# Redesigning a nanobody against vitellogenin-6

A glutamate in a loop of *Caenorhabditis elegans* vitellogenin-6 stood out at this site, meeting both a tyrosine and an arginine of the starting nanobody. All structures and binding outcomes here were computed, and none was measured in the laboratory.

Target sequence: ANCVVKSTKINTFDQVAYRNQFTPCYSVLAKDCGSEKSEPRFVVLMKKINEKKEWKNVKVVYGENEIEMYKTEEGLICRVNGEEIEYQPESEIEKKQYNIIWLNKNTLKFDSDDVTVQFDGVNARIHLSALYRNQQCGLCGHYDNEKETEFYDAENQENTIPKFAKSYLYKDSKCN

Starting nanobody: QVQLVESGGGLVQPGGSLRLSCAASEFRFSSYAMNWVRQPPGKGLEWVSGISKSGDSTTYADSVEGRFTIIRDNDKKMVYLQMTSLKTEDTAVYYCARERYYDFETGTYAMDVEGQGTQVTVSS

A model of the two together, with the target as the first chain:
């Protein structure tokens, strides 16, 4: 299943399209919302980082790892647990729990068995394993083949699109 | 450099079956969705089927749904296309293709089609 996130439009995993505006605070695009877990296996976050440009920052929290991808005047940057990763052409590498793949100088892919994120500095495409059917939540919807429940908020209550979107603002010490 | 080698084509009668294979190398196979595309005589490429990187999701063109099955084996770096109930309009050179990236402007996928293909001919 695929969710496509553009500057002002989101097309969810269940193919429901709506308008959304990102802020300088992270919003949850997709996360493991399984009923039995105290810690999500993944969280995909996005925020706006430039008031005049449509540049975004995407953060993937995957297990104990934080992967941050964002655009600058000098190009697309990827940091893994705070350490910048240099661009290099795609080549075969050792298998890991996840991989970072530069599709070109302006496009990155975070690749794992659970979630894949393609990001070009402005737009993101998120792919989820079918294992997360009915177990994912966020601005990308619920991945349950039902369009009527797509905008249930983080507490699983039906809402208008603005209230639904606000419910997925990621709470951290710098943004509340 | 991506390498994709197709095999398993041949001559078969209508209603027959055939299994195509694609051996992949020189890239991290398990990180990419894979596809079959075909080129009928005198025509351009048309998409046939796709499979997610884990194999848990498959898609098919309307013209082949119910007759063709796409399968992958990530340990062996192989993609297969099991074809049944073949029709004369299935005659084509078949290629496997690696999904490269989603194009946000066009809403389509860029694909790598690198192999020589394998000929499937369905005729009485």
């Amino acid at each position: 299943a695929n969710c496509v996130v553009k500057s002002t439009k989101i097309n969810t995993f269940d193919q429901v399209a709506y308008r959304n505006q990102f802020t300088p605070c992270y919003s949850v695009l997709a996360k493991d919302c399984g009923s039995e877990k105290s810690e999500p296996r993944f969280v995909v976050l996005m925020k706006k980082i430039n008031e005049k440009k449509e540049w975004k920052n995407v953060k993937v929290v995957y297990g104990e790892n934080e992967i941050e991808m964002y655009k600058t005047e000098e190009g697309l940057i990827c940091r893994v647990n705070g350490e910048e990763i240099e661009y290099q052409p795609e080549s075969e590498i050792e298998k890991k729990q996840y991989n970072i793949i530069w599709l070109n100088k302006n496009t990155l892919k975070f690749d794992s068995d659970d979630v894949t994120v393609q990001f070009d500095g402005v737009n993101a495409r998120i792919h989820l394993s079918a294992l997360y059917r009915n177990q994912q939540c966020g601005l990308c919807g619920h991945y349950d083949n039902e369009k009527e429940t797509e905008f249930y908020d983080a507490e699983n209550q039906e809402n208008t699109i603005p209230k639904f979107a606000k419910s997925y603002l990621y709470k951290d010490s710098k943004c509340n | 450099q991506v390498q994709l080698v197709e095999s398993g084509g041949g001559l078969v009668q209508p209603g027959g079956s055939l299994r195509l294979s694609c051996a992949a190398s020189e890239f991290r196979f398990s990180s990419y969705a894979m596809n079959w595309v075909r080129q009928p005589p005198g025509k351009g490429l048309e998409w046939v089927s796709g499979i997610s990187k884990s194999g848990d999701s498959t898609t098919y063109a309307d013209s082949v749904e119910g007759r063709f099955t796409i399968i992958r084996d990530n340990d062996k770096k192989m993609v297969y296309l099991q074809m049944t109930s073949l029709k004369t309009e299935d005659t084509a050179v078949y290629y496997c293709a690696r999904e490269r990236y989603y194009d946000f402007e066009t809403g389509t996928y860029a694909m790598d089609v690198e192999g020589q293909g394998t000929q499937v001919t369905v005729s009485s």

Residues are numbered sequentially along each chain, without an antibody numbering scheme. Each round made substitutions in the template, the best binder up to that point.

## 1. E26→G + R28→K

With E26→G + R28→K, predicted binding deteriorated, and the starting design remained the template. Binder R28 had rested against target K95 and N99. Lysine kept N99 but traded K95 for a salt bridge to target E94, so a new charge pair was no guarantee of improvement. Binder position 26 made no stable contact either way.

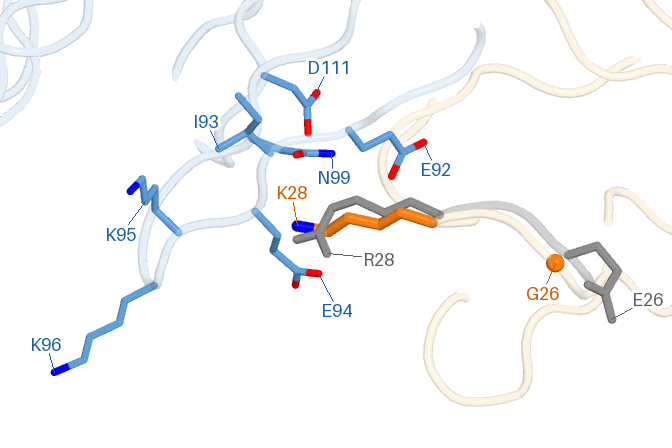
R28→K and E26→G near target E94, K95 and N99, with old side chains gray, new ones orange and target residues blue. Dashes in these pictures mark polar contacts in a single prediction; only those that persist from model to model count as bonds in the text.

## 2. E26→G + N35→S + G50→A

Once E26→G + N35→S + G50→A was made, the modelled interaction was slightly undermined, and the template stood. None of these positions held the target before or after. Binder R28 gained contact with target E90, which left the decline unexplained.

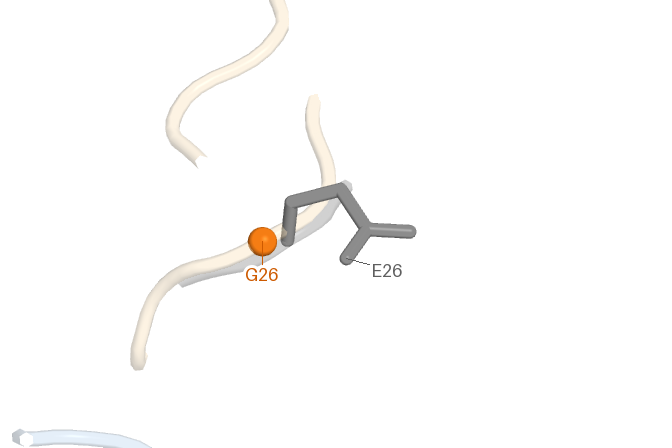
E26→G, with no target residue close enough to draw.

## 3. E26→G + R28→T + S30→R + S57→D

Computed binding moved slightly upward after E26→G + R28→T + S30→R + S57→D, and all four were carried forward. The binder's G26 backbone hydrogen-bonded to target E92. T28 exchanged arginine's packing for hydrogen bonds to the target backbone at S91 and I93. Binder R30, unlike serine, reached the backbone of target I93 and E94 and lay against K95.

Binder position 57 stayed out of contact, and binder E99 lost its salt bridge to target R125. Closer engagement of the loop may have outweighed that loss, though no substitution was isolated.

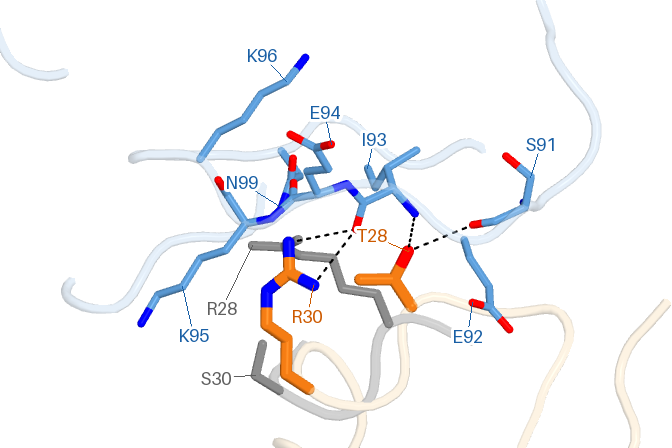
R28→T and S30→R beside the target loop from S91 to K96.

## 4. D56→S + R100→K

The predicted effect of D56→S + R100→K was neither stronger nor weaker modelled binding, so both substitutions were dropped. Binder R100 had hydrogen-bonded to the backbone of target L103, which lysine only grazed. Binder position 56 had no lasting contact, while T28 gained a backbone hydrogen bond with target S91.

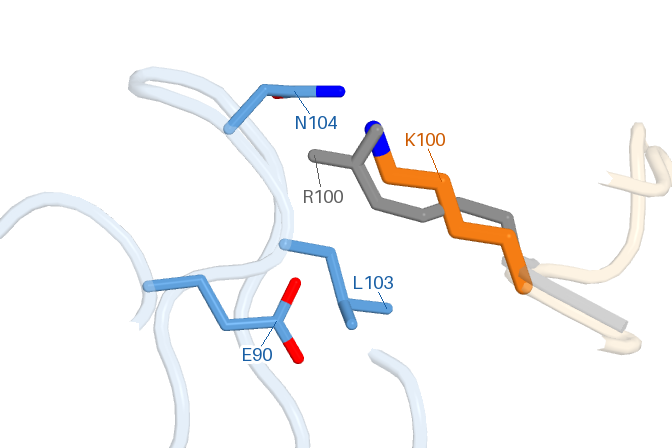
R100→K near target E90, L103 and N104.

## 5. T28→Y + A33→D

T28→Y + A33→D was predicted to be neutral for binding, leaving the template unchanged. Tyrosine replaced threonine's hydrogen bonds with packing against target I93, K95 and N99. Meanwhile binder R30 lost its bonds to the loop backbone and sat near the like charge of target K95, perhaps cancelling any gain. Binder position 33 made no stable contact.

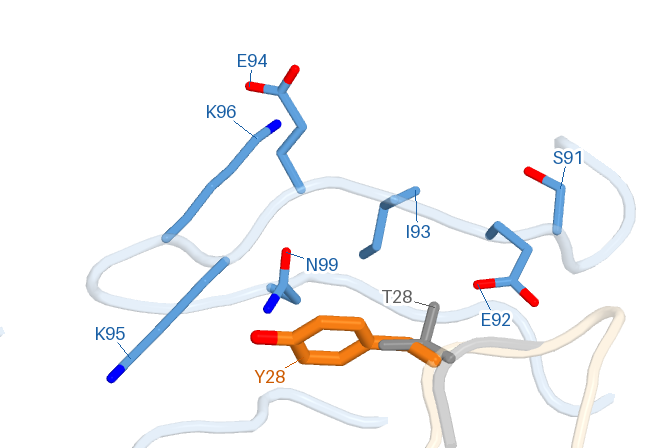
T28→Y near target I93, K95 and N99.

## 6. R30→Y

R30→Y slightly improved predicted target engagement and entered the template. Like arginine, tyrosine hydrogen-bonded to the backbone of target I93 and E94 and lay against K95. It added packing with E94 and hydrogen bonds to N99 and the K95 backbone. An uncharged ring with a hydroxyl plausibly suited this lysine-bearing loop better than another positive charge.

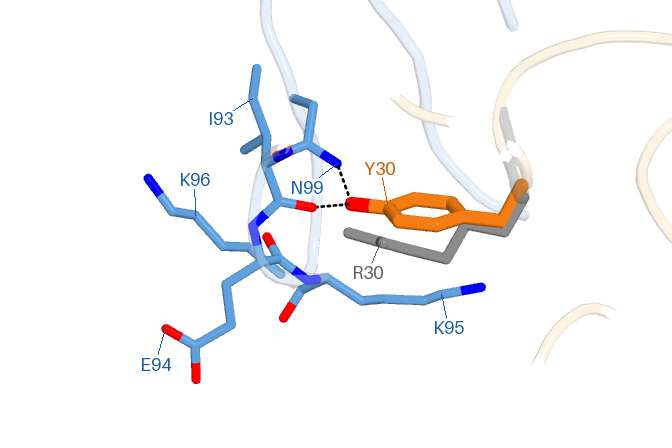
R30→Y beside target I93, E94, K95 and N99.

## 7. Y30→R + D57→S + R100→W

With Y30→R + D57→S + R100→W, modelled binding deteriorated, and the set was dropped. Binder Y30's network gave way to a salt bridge with target E94, and W100 merely brushed target L103, losing arginine's hydrogen bond. Position 57 remained unengaged. The binder also shifted, gaining contacts with target E90 and N99 but losing hydrogen bonds to S91, E92 and K109, which made blame hard to assign.

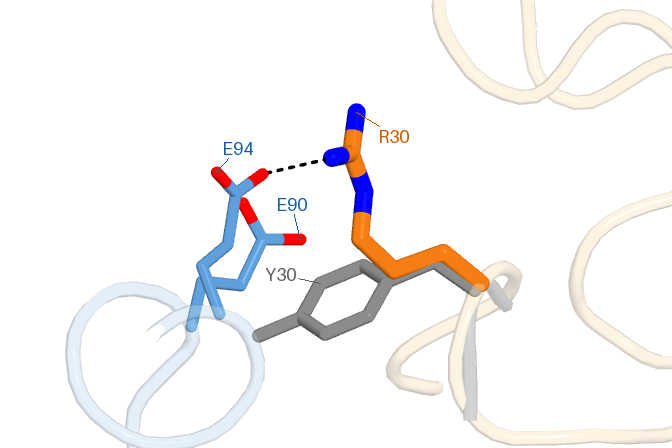
Y30→R near target E90 and E94, with the old binder laid onto the new pose.

## 8. D57→S

Once D57→S was made alone, the computed interaction was preserved, and the template kept D57. Neither side chain steadily touched the target. This suggested that the previous decline came from binder position 30, position 100 or both.

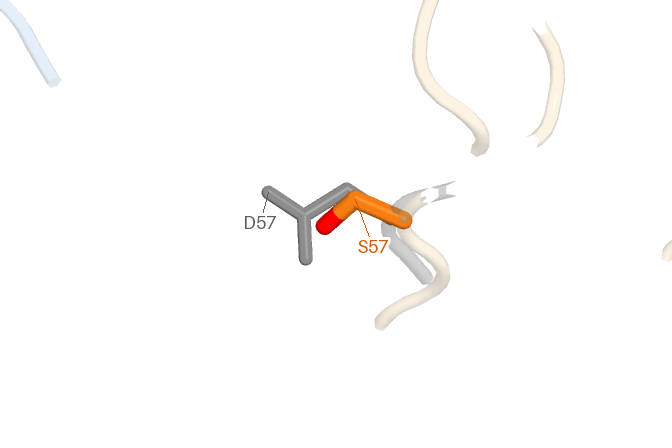
D57→S, with no target residue near enough to show.

## 9. T28→Y + R100→K

Predicted binding moved upward after T28→Y + R100→K, giving a new template. Binder T28 had touched target I101 and bonded to the S91 backbone. The larger Y28 spread across target I93, K95, N99 and I101, hydrogen-bonded to the K96 backbone, and used its own backbone to bond to E90.

Binder K100 only skimmed target L103 and K109, but binder S31 and Y32 gained contacts with K109, while Y30 lost its bonds to the loop backbone. Each substitution had appeared in a neutral pair before, so the benefit may have depended on their combination or on Y30.

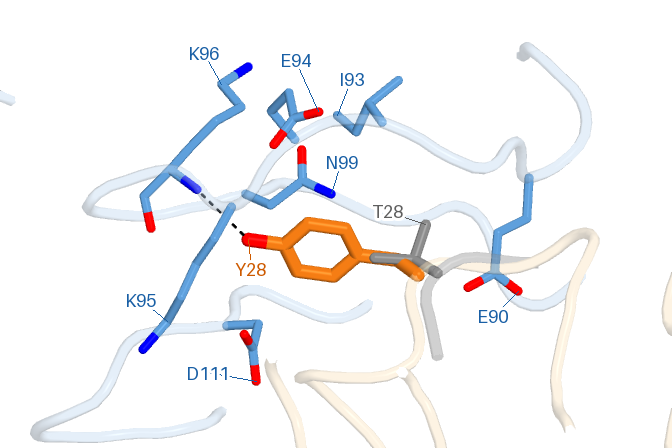
T28→Y among target E90, I93, K95, K96 and N99.

## 10. Y28→I + D57→S

Y28→I + D57→S left expected binding neither stronger nor weaker and was not adopted. Isoleucine retained target E90, I93, N99 and I101 but gave up K95 and K96. Binder Y30 picked up bonds to the target backbone at E94 and K96, possibly compensating. Binder position 57 again made no stable contact.

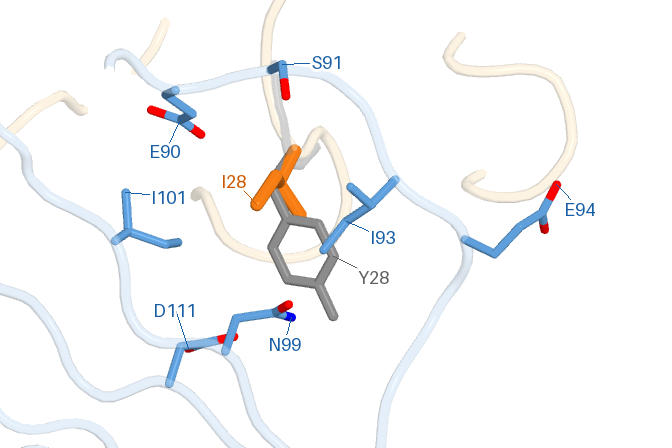
Y28→I near target E90, I93, N99 and I101.

## 11. A33→D + D57→S

A33→D + D57→S was predicted to be detrimental, and the template stayed. Neither position engaged the target before or after. Among other rearrangements, binder G26 lost its hydrogen bond to target E92, and binder Y32 parted from target K109. The cause was presumably indirect, and the contacts did not settle it.

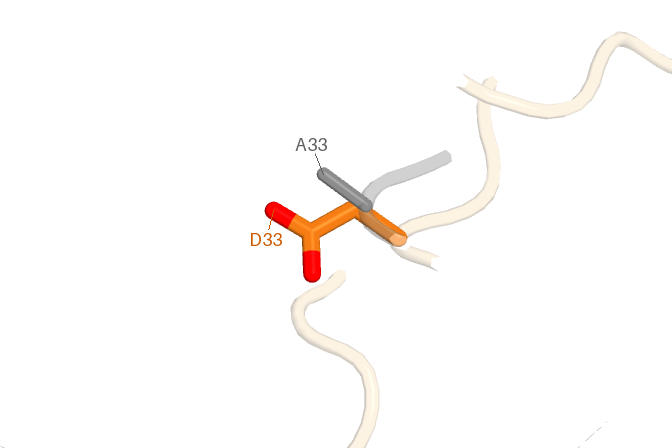
A33→D, with no target residue within drawing range.

## 12. Y28→T + Y30→R + D57→K

Y28→T + Y30→R + D57→K reduced modelled target engagement and was discarded. Binder T28 and R30 recovered their earlier bonds to the loop backbone, while K57 found no partner. Y28's broad packing vanished, and binder S31 and Y32 lost contacts with target K109. The restored hydrogen bonds apparently could not make up the difference.

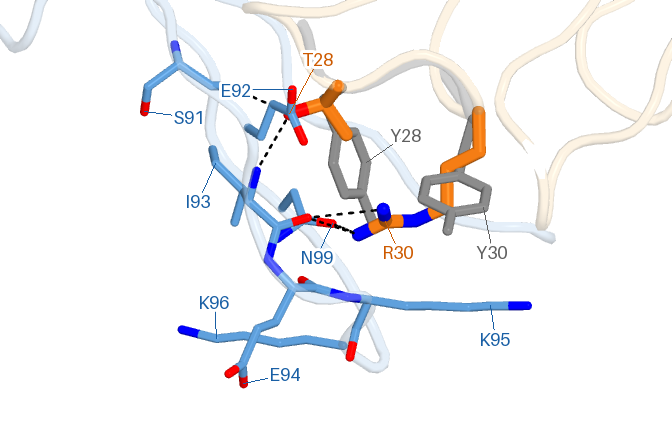
Y28→T and Y30→R along target S91 to K96.

## 13. Y32→R

With Y32→R, predicted binding deteriorated, so tyrosine stayed. Binder Y32 had hydrogen-bonded to target E90 while nestling against E90, L103 and K109. Arginine offered only a salt bridge to E90, which already paired with binder R98. The ring's packing was probably worth more than the added charge.

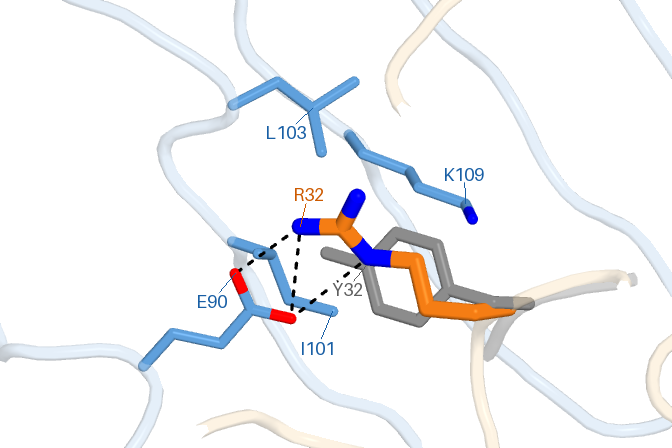
Y32→R near target E90, L103 and K109.

## 14. Y28→I + A33→D

Once Y28→I + A33→D was made, the computed interaction was preserved, and the template was retained. Isoleucine again covered target I93, N99 and I101, while binder Y30 bonded to the loop backbone. Binder D33 made no stable contact, and its presence here suggested that it was not harmful in every setting.

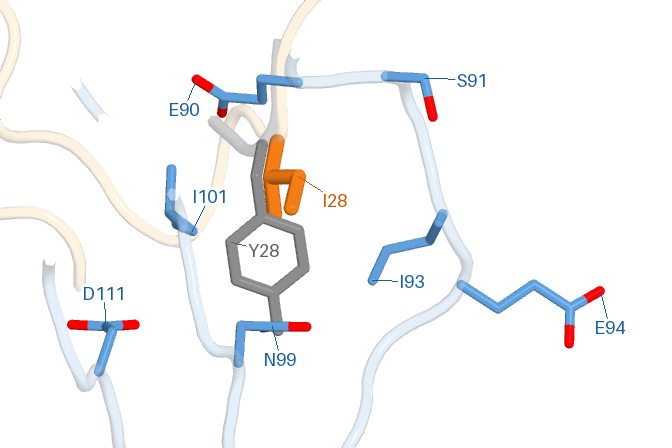
Y28→I beside target E90, I93, N99 and I101.

## The resulting design

The best design came from round 9 and was predicted to bind far better than the start. It carried E26→G + R28→Y + S30→Y + S57→D + R100→K.

Final sequence: QVQLVESGGGLVQPGGSLRLSCAASGFYFYSYAMNWVRQPPGKGLEWVSGISKSGDDTTYADSVEGRFTIIRDNDKKMVYLQMTSLKTEDTAVYYCAREKYYDFETGTYAMDVEGQGTQVTVSS

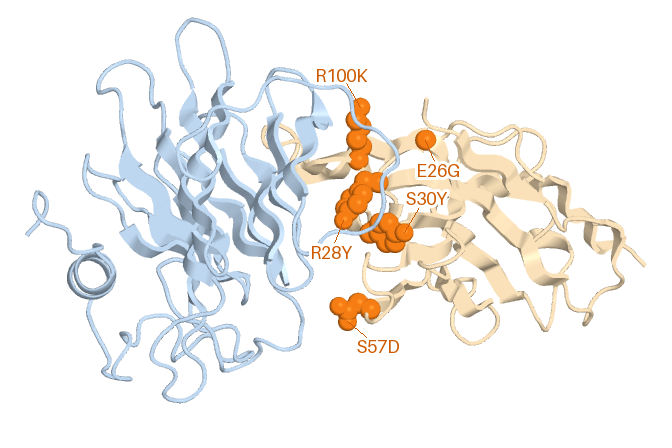
The final complex, with the target pale blue, the binder pale orange and side chains that differ from the start as orange spheres.

## What this target wants

The predictions favored a bulky, uncharged side chain at binder position 28, tyrosine or isoleucine, against target I93, N99 and I101. They slightly preferred tyrosine to arginine at position 30, beside target K95, and plainly preferred it at 32, against target E90, L103 and K109.

Other binder residues supported the interface but were never varied. K53, K77 and R98 formed salt bridges with target D111, E92 and E90, respectively, and binder S31 hydrogen-bonded to target K109 and D111. The binder's aromatic Y102, F104 and Y109 covered the surface around target V4 and R125.

The predictions discouraged trading broad packing for an isolated salt bridge or for backbone hydrogen bonds alone. Aspartate at binder position 33 and tryptophan at 100, tried only in combinations, showed no predicted benefit.